Nanobody design against a Mycolicibacterium cullin

The nanobody covers a surface near the C-terminus of its target, a Mycolicibacterium protein annotated as a cullin, where a strand and an acidic loop lead into a helix. Every effect on binding described here, like every structure, is computed and has not been measured.

Target sequence: MDALMNARPFSTEDVALLAKRYRGARGLQRLRTALPLVDGGAESPRETWLRLLFVDAGLPYPTTQYVVLDESGRYVRRLDMVWEEFRVGAEYDGEQHLTSRGQYVLDVQVSRVLQRLGWHVIHVIKEDWPTEVVAEARTALLARGWRPRK

Starting nanobody: QVQLQESGGGLEQAGDSLRLSCAASGLTISSNAMGWFRQAPGKEREFVAYINRRGRFTYYTNSVKGRFTISRDNAKNTVYLQMNSLKPEDTAVYYCARASDLYVVDTEEEYDYWGQGTQVTVSS

In silico complex, binder last:
């Protein structure tokens, strides 16, 4: 019998609905802890590589699988990793080929909302050089008030 | 022979526009980030603009942001600096430089090849 069909992973929309019900720091922390479990419980190998690239370069540890909400508490997007204090995020865009027109329109709308909320989001592709990815992140963090330790 | 060669400098009036070019020969720049620096008389050379390898990310010193635009044409192995709304304070020798494979974009130590420079003079 196919018992696997009795359980479904949480969608990002399910997570957004839960965020509306569980406001406050404790409720939001529980939500963010559960986010990796929604899509199978782990960041991809490329997201792990990217996170370690930033840490090894001396940047602060980012928060992974971060849910961005708008001013009204509505779901906007789950970013692969962020430095929340500085509104800097990064995503590994490994398989974003051949999107439909409907999906393209949604991606543009999300980007506009993120910009309005003050986010700088780095979209990393496999063709990018690691040092240039770090340079962009470092420059964005410094511009937003991060200061490296001596 | 390996070199970066700036061109397009000259004498301009305040408010004018000028476009600098940086052509590479004997050296491929399509695989590297590039920068522009400038040195005014009696001052240290200072960072002006940065563009990453693919041109997606640019960064500018505050005094030129909104007036200058760095761009690149990798097929022509060339980097450009479009300078609009020129001010007398922009008077300097402008240098093109190729970034090394390091993380900091706005310090001279991060650049491993330099051009000879081109003079830009802006009169009031």
């Amino acid at each position: 019998m196919d018992a696997l069909m009795n359980a479904r992973p949480f969608s990002t929309e399910d997570v957004a609905l839960l965020a509306k019900r569980y406001r406050g720091a404790r409720g939001l922390q529980r939500l963010r802890t559960a986010l990796p479990l929604v899509d199978g419980g782990a960041e991809s190998p490329r997201e792990t590589w990217l996170r370690l690239l930033f840490v090894d370069a001396g940047l602060p540890y980012p928060t992974t699988q971060y849910v961005v909400l708008d001013e009204s508490g509505r779901y906007v997007r789950r970013l692969d990793m962020v430095w929340e204090e500085f509104r800097v995020g990064a995503e590994y865009d490994g398989e974003q080929h051949l999107t439909s027109r409907g999906q393209y329109v949604l991606d543009v709308q999300v980007s506009r909302v993120l910009q309005r909320l003050g986010w700088h989001v780095i979209h990393v592709i496999k063709e990018d050089w690691p040092t240039e990815v770090v340079a962009e992140a470092r420059t964005a963090l410094l511009a937003r008030g991060w200061r490296p330790r001596k | 022979q390996v070199q970066l060669q700036e061109s397009g400098g000259g004498l301009e009036q305040a408010g004018d526009s000028l476009r600098l070019s940086c052509a590479a020969s004997g050296l491929t720049i399509s695989s590297n980030a590039m920068g522009w620096f400038r040195q005014a008389p009696g001052k240290e050379r200072e960072f002006v603009a940065y563009i990453n390898r693919r041109g997606r990310f640019t960064y500018y010193t505050n005094s030129v942001k909104g007036r200058f635009t760095i761009s690149r044409d990798n097929a022509k192995n060339t980097v450009y600096l479009q300078m609009n709304s020129l001010k007398p304070e922009d008077t300097a020798v402008y240098y093109c430089a190729r970034a090394s494979d390091l993380y900091v974009v706005d310090t001279e130590e991060e650049y491993d090849y330099w051009g000879q420079g081109t003079q830009v003079t802006v009169s009031s």

Numbering is sequential along each chain, with no antibody scheme. At the start, CDR2 spans the site: its Arg56 forms salt bridges with target Asp128 and Glu136, while its Phe57 and Tyr59 lie against the helix. CDR1 touches target Trp129, and CDR3 meets the stretch from target Thr131 to Arg138.

1. Asn52Ser/Tyr103Trp is predicted to destabilize the complex severely. In the starting design, binder Asn52 rests against target Glu132, and binder Tyr103 against target Ala57, Thr131 and Val134. The variant cannot be placed reliably, and the two swaps' effects cannot be separated.

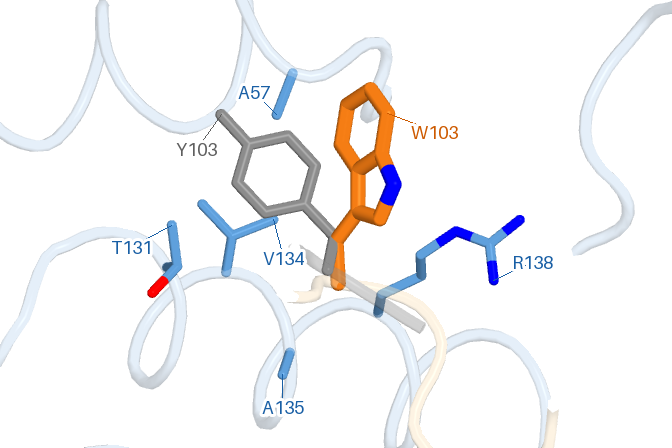
Tyr103Trp overlaid on the earlier pose, with the old side chain gray, the new one orange, and target residues including Thr131, Val134 and Arg138 blue. Here and below, any dashes link polar atoms that lie close in one sampled model; the text goes by what most predictions agree on, which may be fewer bonds.

2. Ala33Tyr/Asp101Gln is expected to reduce affinity sharply. Ala33 in CDR1 only grazes target Glu132, whereas Asp101 in CDR3 hydrogen-bonds to target Thr131. No dependable pose emerges; the added bulk, a disturbed hydrogen bond or both could be responsible.

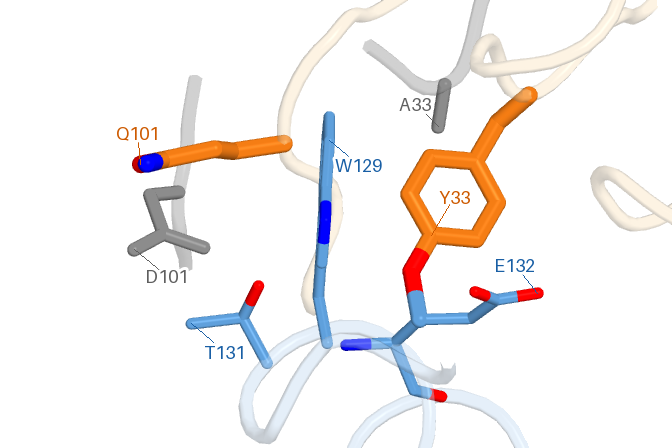
Ala33Tyr/Asp101Gln near target Trp129, Thr131 and Glu132.

3. With Asp101Gly, the modelled interaction gets weaker. Glycine removes the side chain that bonds to target Thr131 and may also loosen CDR3, although the variant's placement is too uncertain to confirm either explanation.

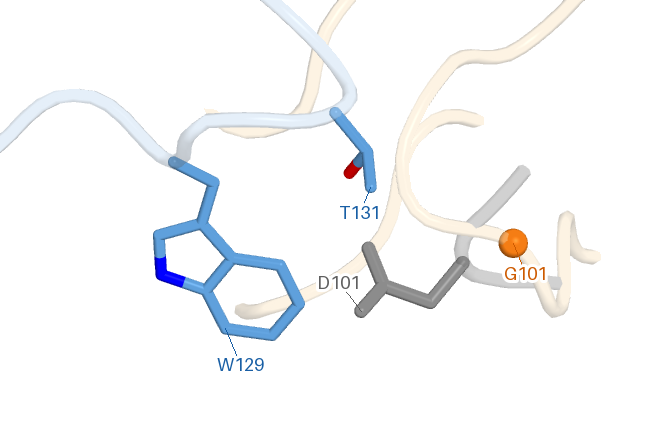
Asp101Gly on the earlier pose, beside target Trp129 and Thr131.

4. Phe57Arg/Leu102Ile is expected to enhance affinity greatly. Binder Phe57 lies against target Glu136 and Thr139, whereas arginine forms salt bridges with target Asp128 and Glu136 and hydrogen-bonds to the target's His123 backbone. A positive, hydrogen-donating group plausibly suits this acidic patch better than a ring. Binder residue 102 stays peripheral, brushing target Ala135 instead of Thr131, though this variant cannot apportion the credit.

The pose also shifts. Binder Asn52 gains a hydrogen bond to target Glu132, and binder Arg56 settles against target Ile125 and Asp128. Meanwhile binder Arg53 gives up its hydrogen bonds to target Glu127 and Glu132, and binder Tyr103 leaves target Ala57. Both swaps enter the working design, the best so far and the baseline for comparison.

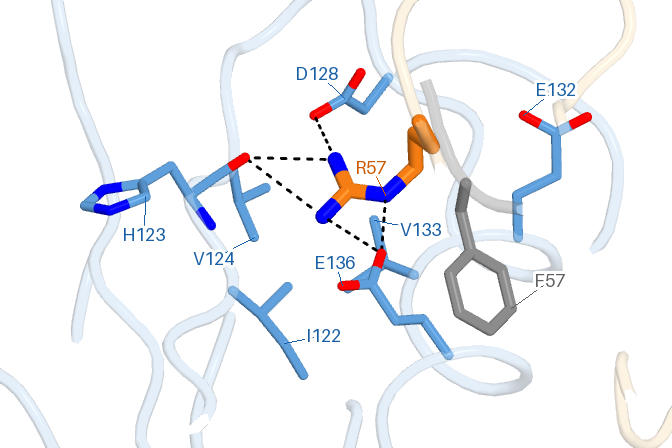
Phe57Arg among target residues including His123, Asp128 and Glu136.

5. Arg53Phe makes the modelled interaction much weaker. Binder Arg53 leans on target Trp129, and although phenylalanine might seem a natural partner for that ring, it yields no credible pose. Arginine's charge may matter beside the acidic loop.

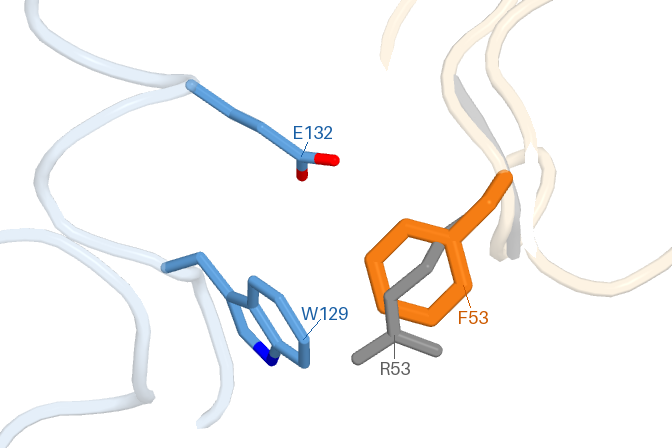
Arg53Phe on the earlier pose, with target Trp129 and Glu132.

6. Tyr50Trp is predicted to destabilize the complex greatly. Binder Tyr50 makes only glancing contact with target Glu132, so its contacts do not explain why the variant loses a reliable placement. The larger ring might disturb neighbouring binder loops.

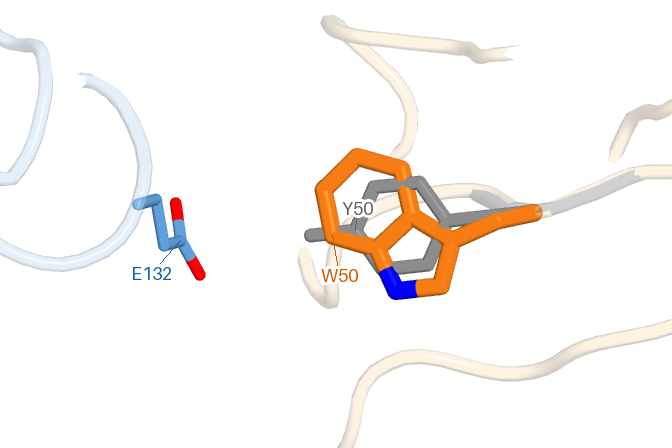
Tyr50Trp on the earlier pose, near target Glu132.

7. For Arg56Phe/Val105Thr, a large reduction in affinity is expected. Binder Arg56 bonds to the target's His123 backbone and pairs with target Asp128, neither of which a phenyl ring can do. Binder Val105 sits against target Ala135 and Thr139, where threonine would replace a methyl with a hydroxyl. The variant has no trustworthy pose, and either swap could be at fault.

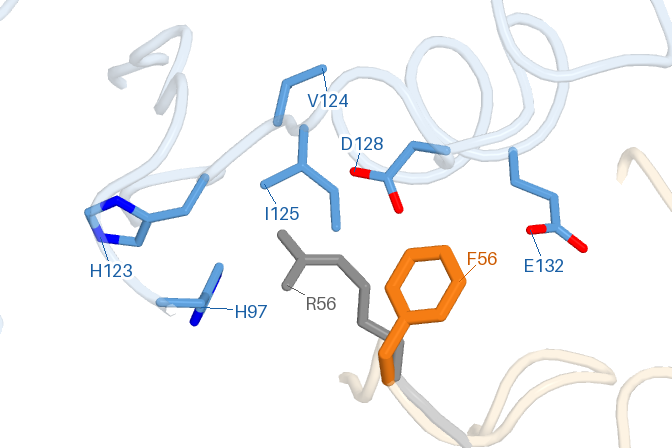
Arg56Phe on the earlier pose, with target residues including His123, Ile125 and Asp128.

8. Val105Ile is predicted to stabilize the complex. Isoleucine keeps valine's contacts with target Ala135 and Thr139, including the hydrogen bond from its own backbone to the latter, and also reaches target Glu136. The extra carbon probably covers the helix face more fully. The swap joins the working design.

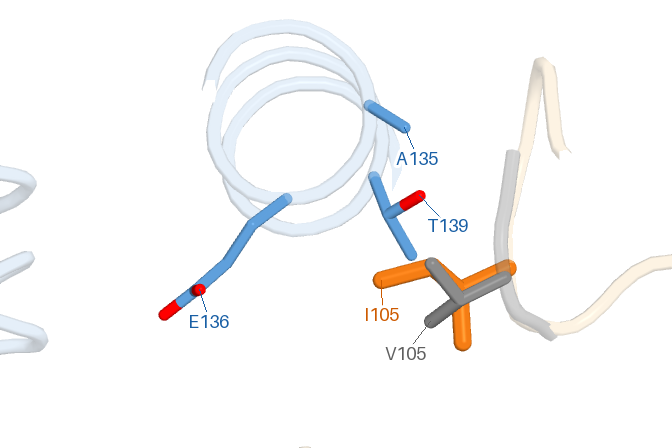
Val105Ile against target Ala135, Glu136 and Thr139.

9. Thr107Ser leaves predicted affinity about the same. Neither side chain makes lasting contact with the target, and the working design keeps threonine.

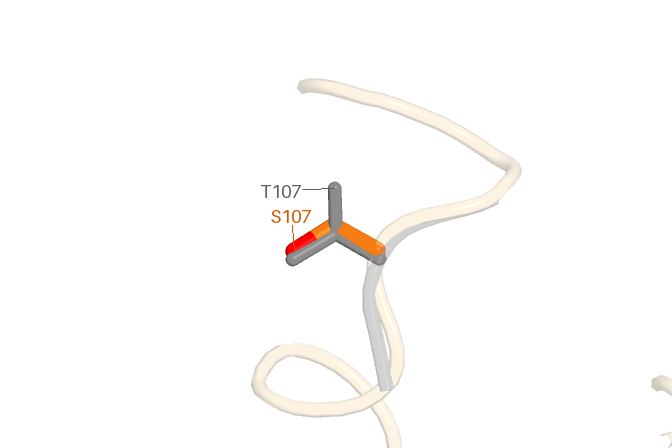
Thr107Ser, with no target residue close enough to draw.

10. With Ile105Pro, the modelled interaction gets far weaker. Binder Ile105 lies along the helix and hydrogen-bonds through its backbone to target Thr139. Proline lacks an amide hydrogen and constrains the backbone, which could explain why no convincing pose is found.

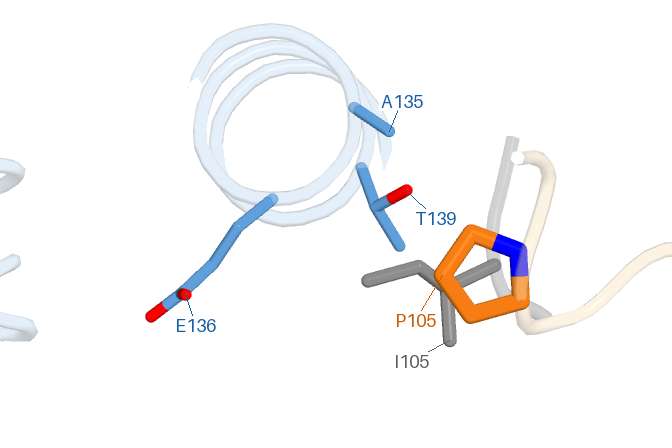
Ile105Pro on the earlier pose, against target Ala135, Glu136 and Thr139.

11. Arg53Asn/Val104Ile is expected to reduce affinity steeply. Binder Arg53 now only skims target Glu132, while binder Val104 nestles among target Arg138, Thr139 and Leu142. Lost charge or crowding at the helix are both possible, but the variant's uncertain placement cannot distinguish them.

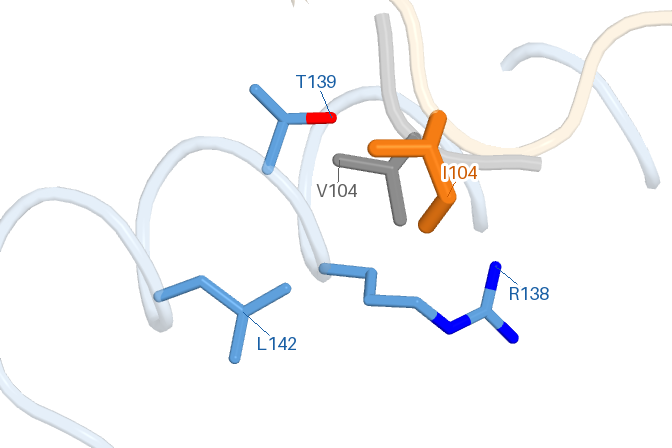
Val104Ile on the earlier pose, among target Arg138, Thr139 and Leu142.

12. Asn52Arg/Asp106Asn is predicted to destabilize the complex severely. Binder Asn52 hydrogen-bonds to target Glu132, and binder Asp106 touches target Thr139. Arginine complements glutamate in charge but may be too long here. With two swaps and no settled pose, that remains conjecture.

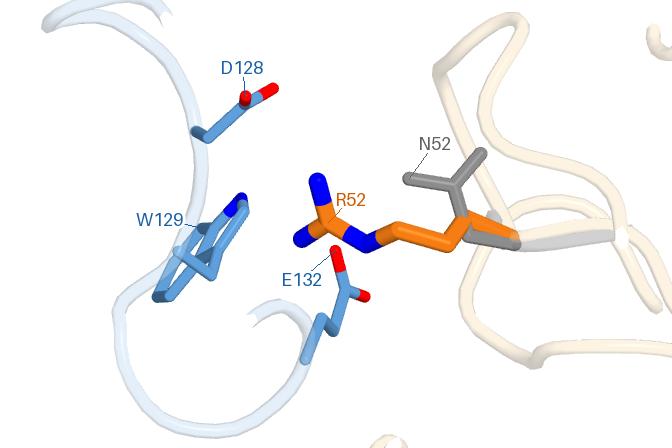
Asn52Arg on the earlier pose, near target Asp128, Trp129 and Glu132.

13. Ala33Met/Thr107Ser has little effect on the modelled interaction. Methionine just reaches target Glu132, where alanine has no consistent contact, and binder residue 107 stays clear of the target. Neither swap is kept.

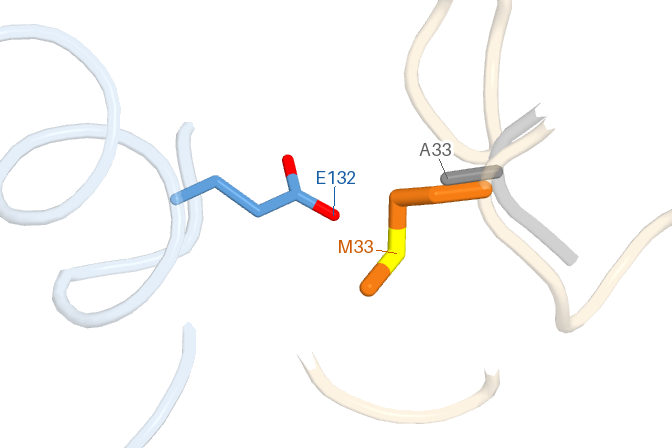
Ala33Met near target Glu132.

14. After Ser31Asp/Thr107Ser, expected affinity is essentially unchanged. In the current pose, neither position engages the target steadily before or after the swaps, and the working design stands.

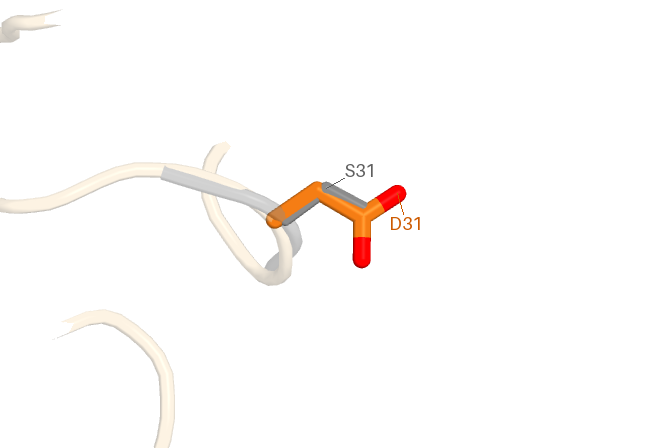
Ser31Asp, with no target residue near enough to show.

15. Arg57Phe, which restores the starting residue, is expected to reduce affinity. The ring returns to target Glu136 and Thr139, forfeiting both salt bridges and the bond to the target's His123 backbone. As the pose shifts, binder Arg53 and Asp101 regain hydrogen bonds to target Glu132 and Thr131, respectively, but binder Asn52 loses its hydrogen bond and binder Arg56 its packing. This single swap shows that arginine itself contributes to the predicted gain in variant 4, and it stays.

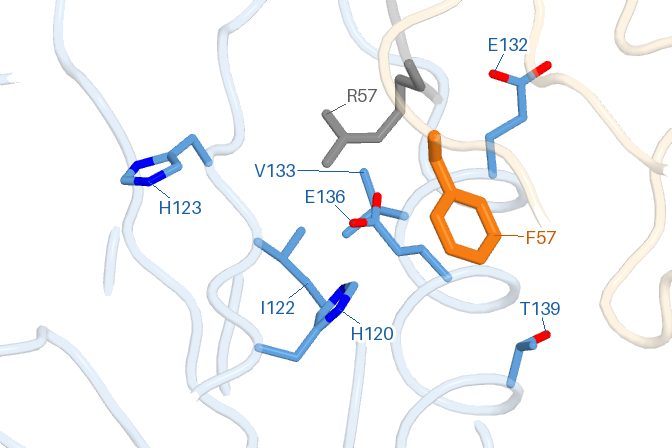
Arg57Phe among target residues including His123, Glu136 and Thr139.

16. Tyr103Phe/Asp106Glu weakens the modelled interaction drastically. Binder Tyr103 lies against target Arg138 and bonds to it through its own backbone, while binder Asp106 meets target Thr139. Both conservative swaps could in principle preserve these contacts, so the failure to find a reliable pose is unexplained.

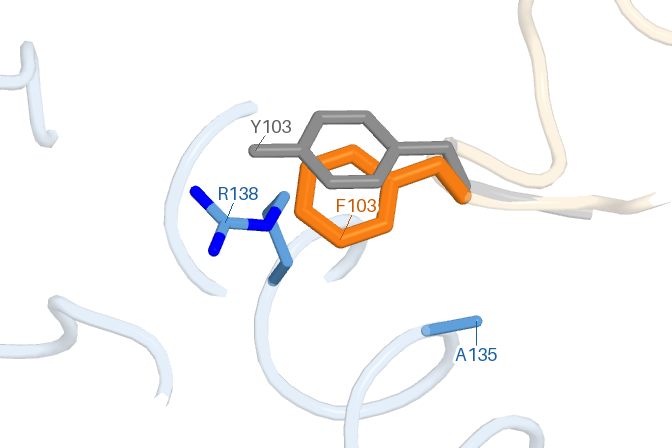
Tyr103Phe on the earlier pose, beside target Ala135 and Arg138.

17. Asn52Ser, this time alone, is predicted to destabilize the complex. Asparagine both presses against target Glu132 and hydrogen-bonds to it, whereas serine scarcely reaches it. Serine is polar too, but apparently too short.

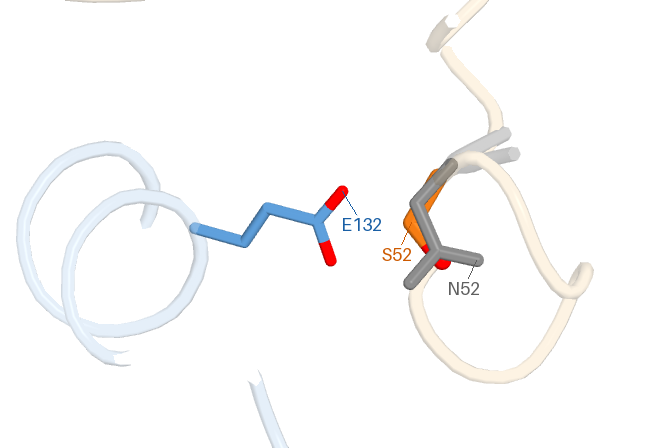
Asn52Ser beside target Glu132.

18. Thr58Arg makes no appreciable difference to predicted affinity and is not adopted. Threonine brushes target Glu136, and arginine finds no steady partner. Positive charge seems to help only where it can reach the acidic residues.

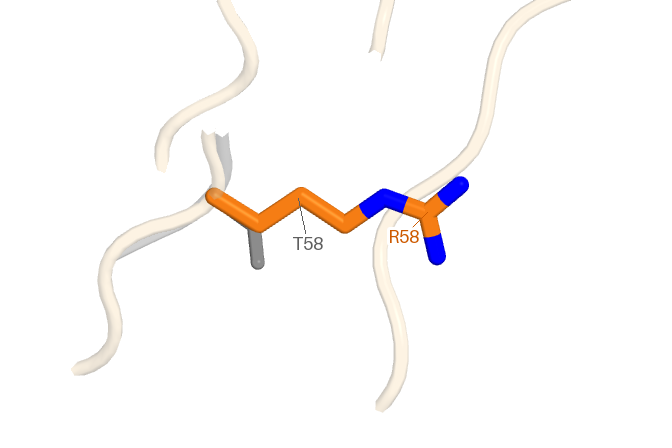
Thr58Arg, with no target residue within drawing range.

The best design overall is variant 8, which carries Phe57Arg/Leu102Ile/Val105Ile. It is predicted to bind far more strongly than the starting nanobody, and its interface is modelled with moderate confidence.

Final nanobody: QVQLQESGGGLEQAGDSLRLSCAASGLTISSNAMGWFRQAPGKEREFVAYINRRGRRTYYTNSVKGRFTISRDNAKNTVYLQMNSLKPEDTAVYYCARASDIYVIDTEEEYDYWGQGTQVTVSS

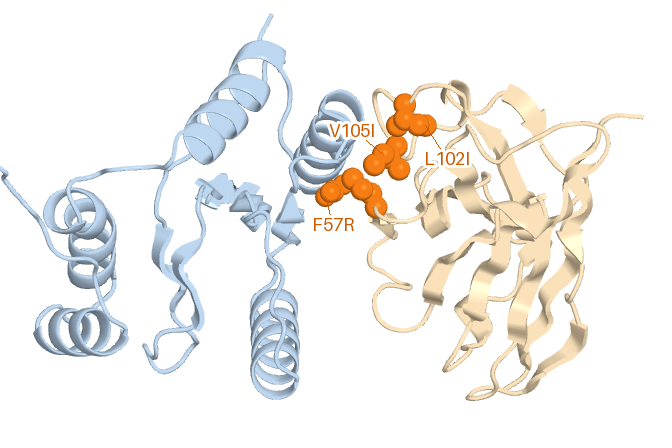
The whole final complex, with the target pale blue, the binder pale orange and the side chains that differ from the start as orange spheres.

The predictions favor a binder that meets the target's strand and acidic patch with well-placed arginines. Binder Arg54, Arg56 and Arg57 all pair with target Asp128, the last two also bond to the target's His123 backbone, and Arg57 reaches target Glu136 as well. Binder position 52 favors asparagine, whose amide reaches target Glu132.

Along the helix, the predictions favor branched aliphatic side chains: binder Val104 against target Arg138, Thr139 and Leu142, and binder Ile105 across target Ala135, Glu136 and Thr139. Backbone hydrogen bonds from binder Tyr103 and Ile105 accompany this packing. Binder Tyr59 and framework Lys65 extend the interface to target His120, with the lysine near the like-charged target Arg144; these two positions and binder Arg54 are untested.

The swaps to avoid, on single-swap evidence, are phenylalanine at binder position 53 or 57, tryptophan at 50, serine at 52, proline at 105 and, in the starting pose, glycine at 101. Swaps at 56, 103, 104 and 106 fare badly but appear only in pairs, so their individual costs are unknown. The changes tried at 31, 58 and 107, which make little contact with the target, offer no predicted gain.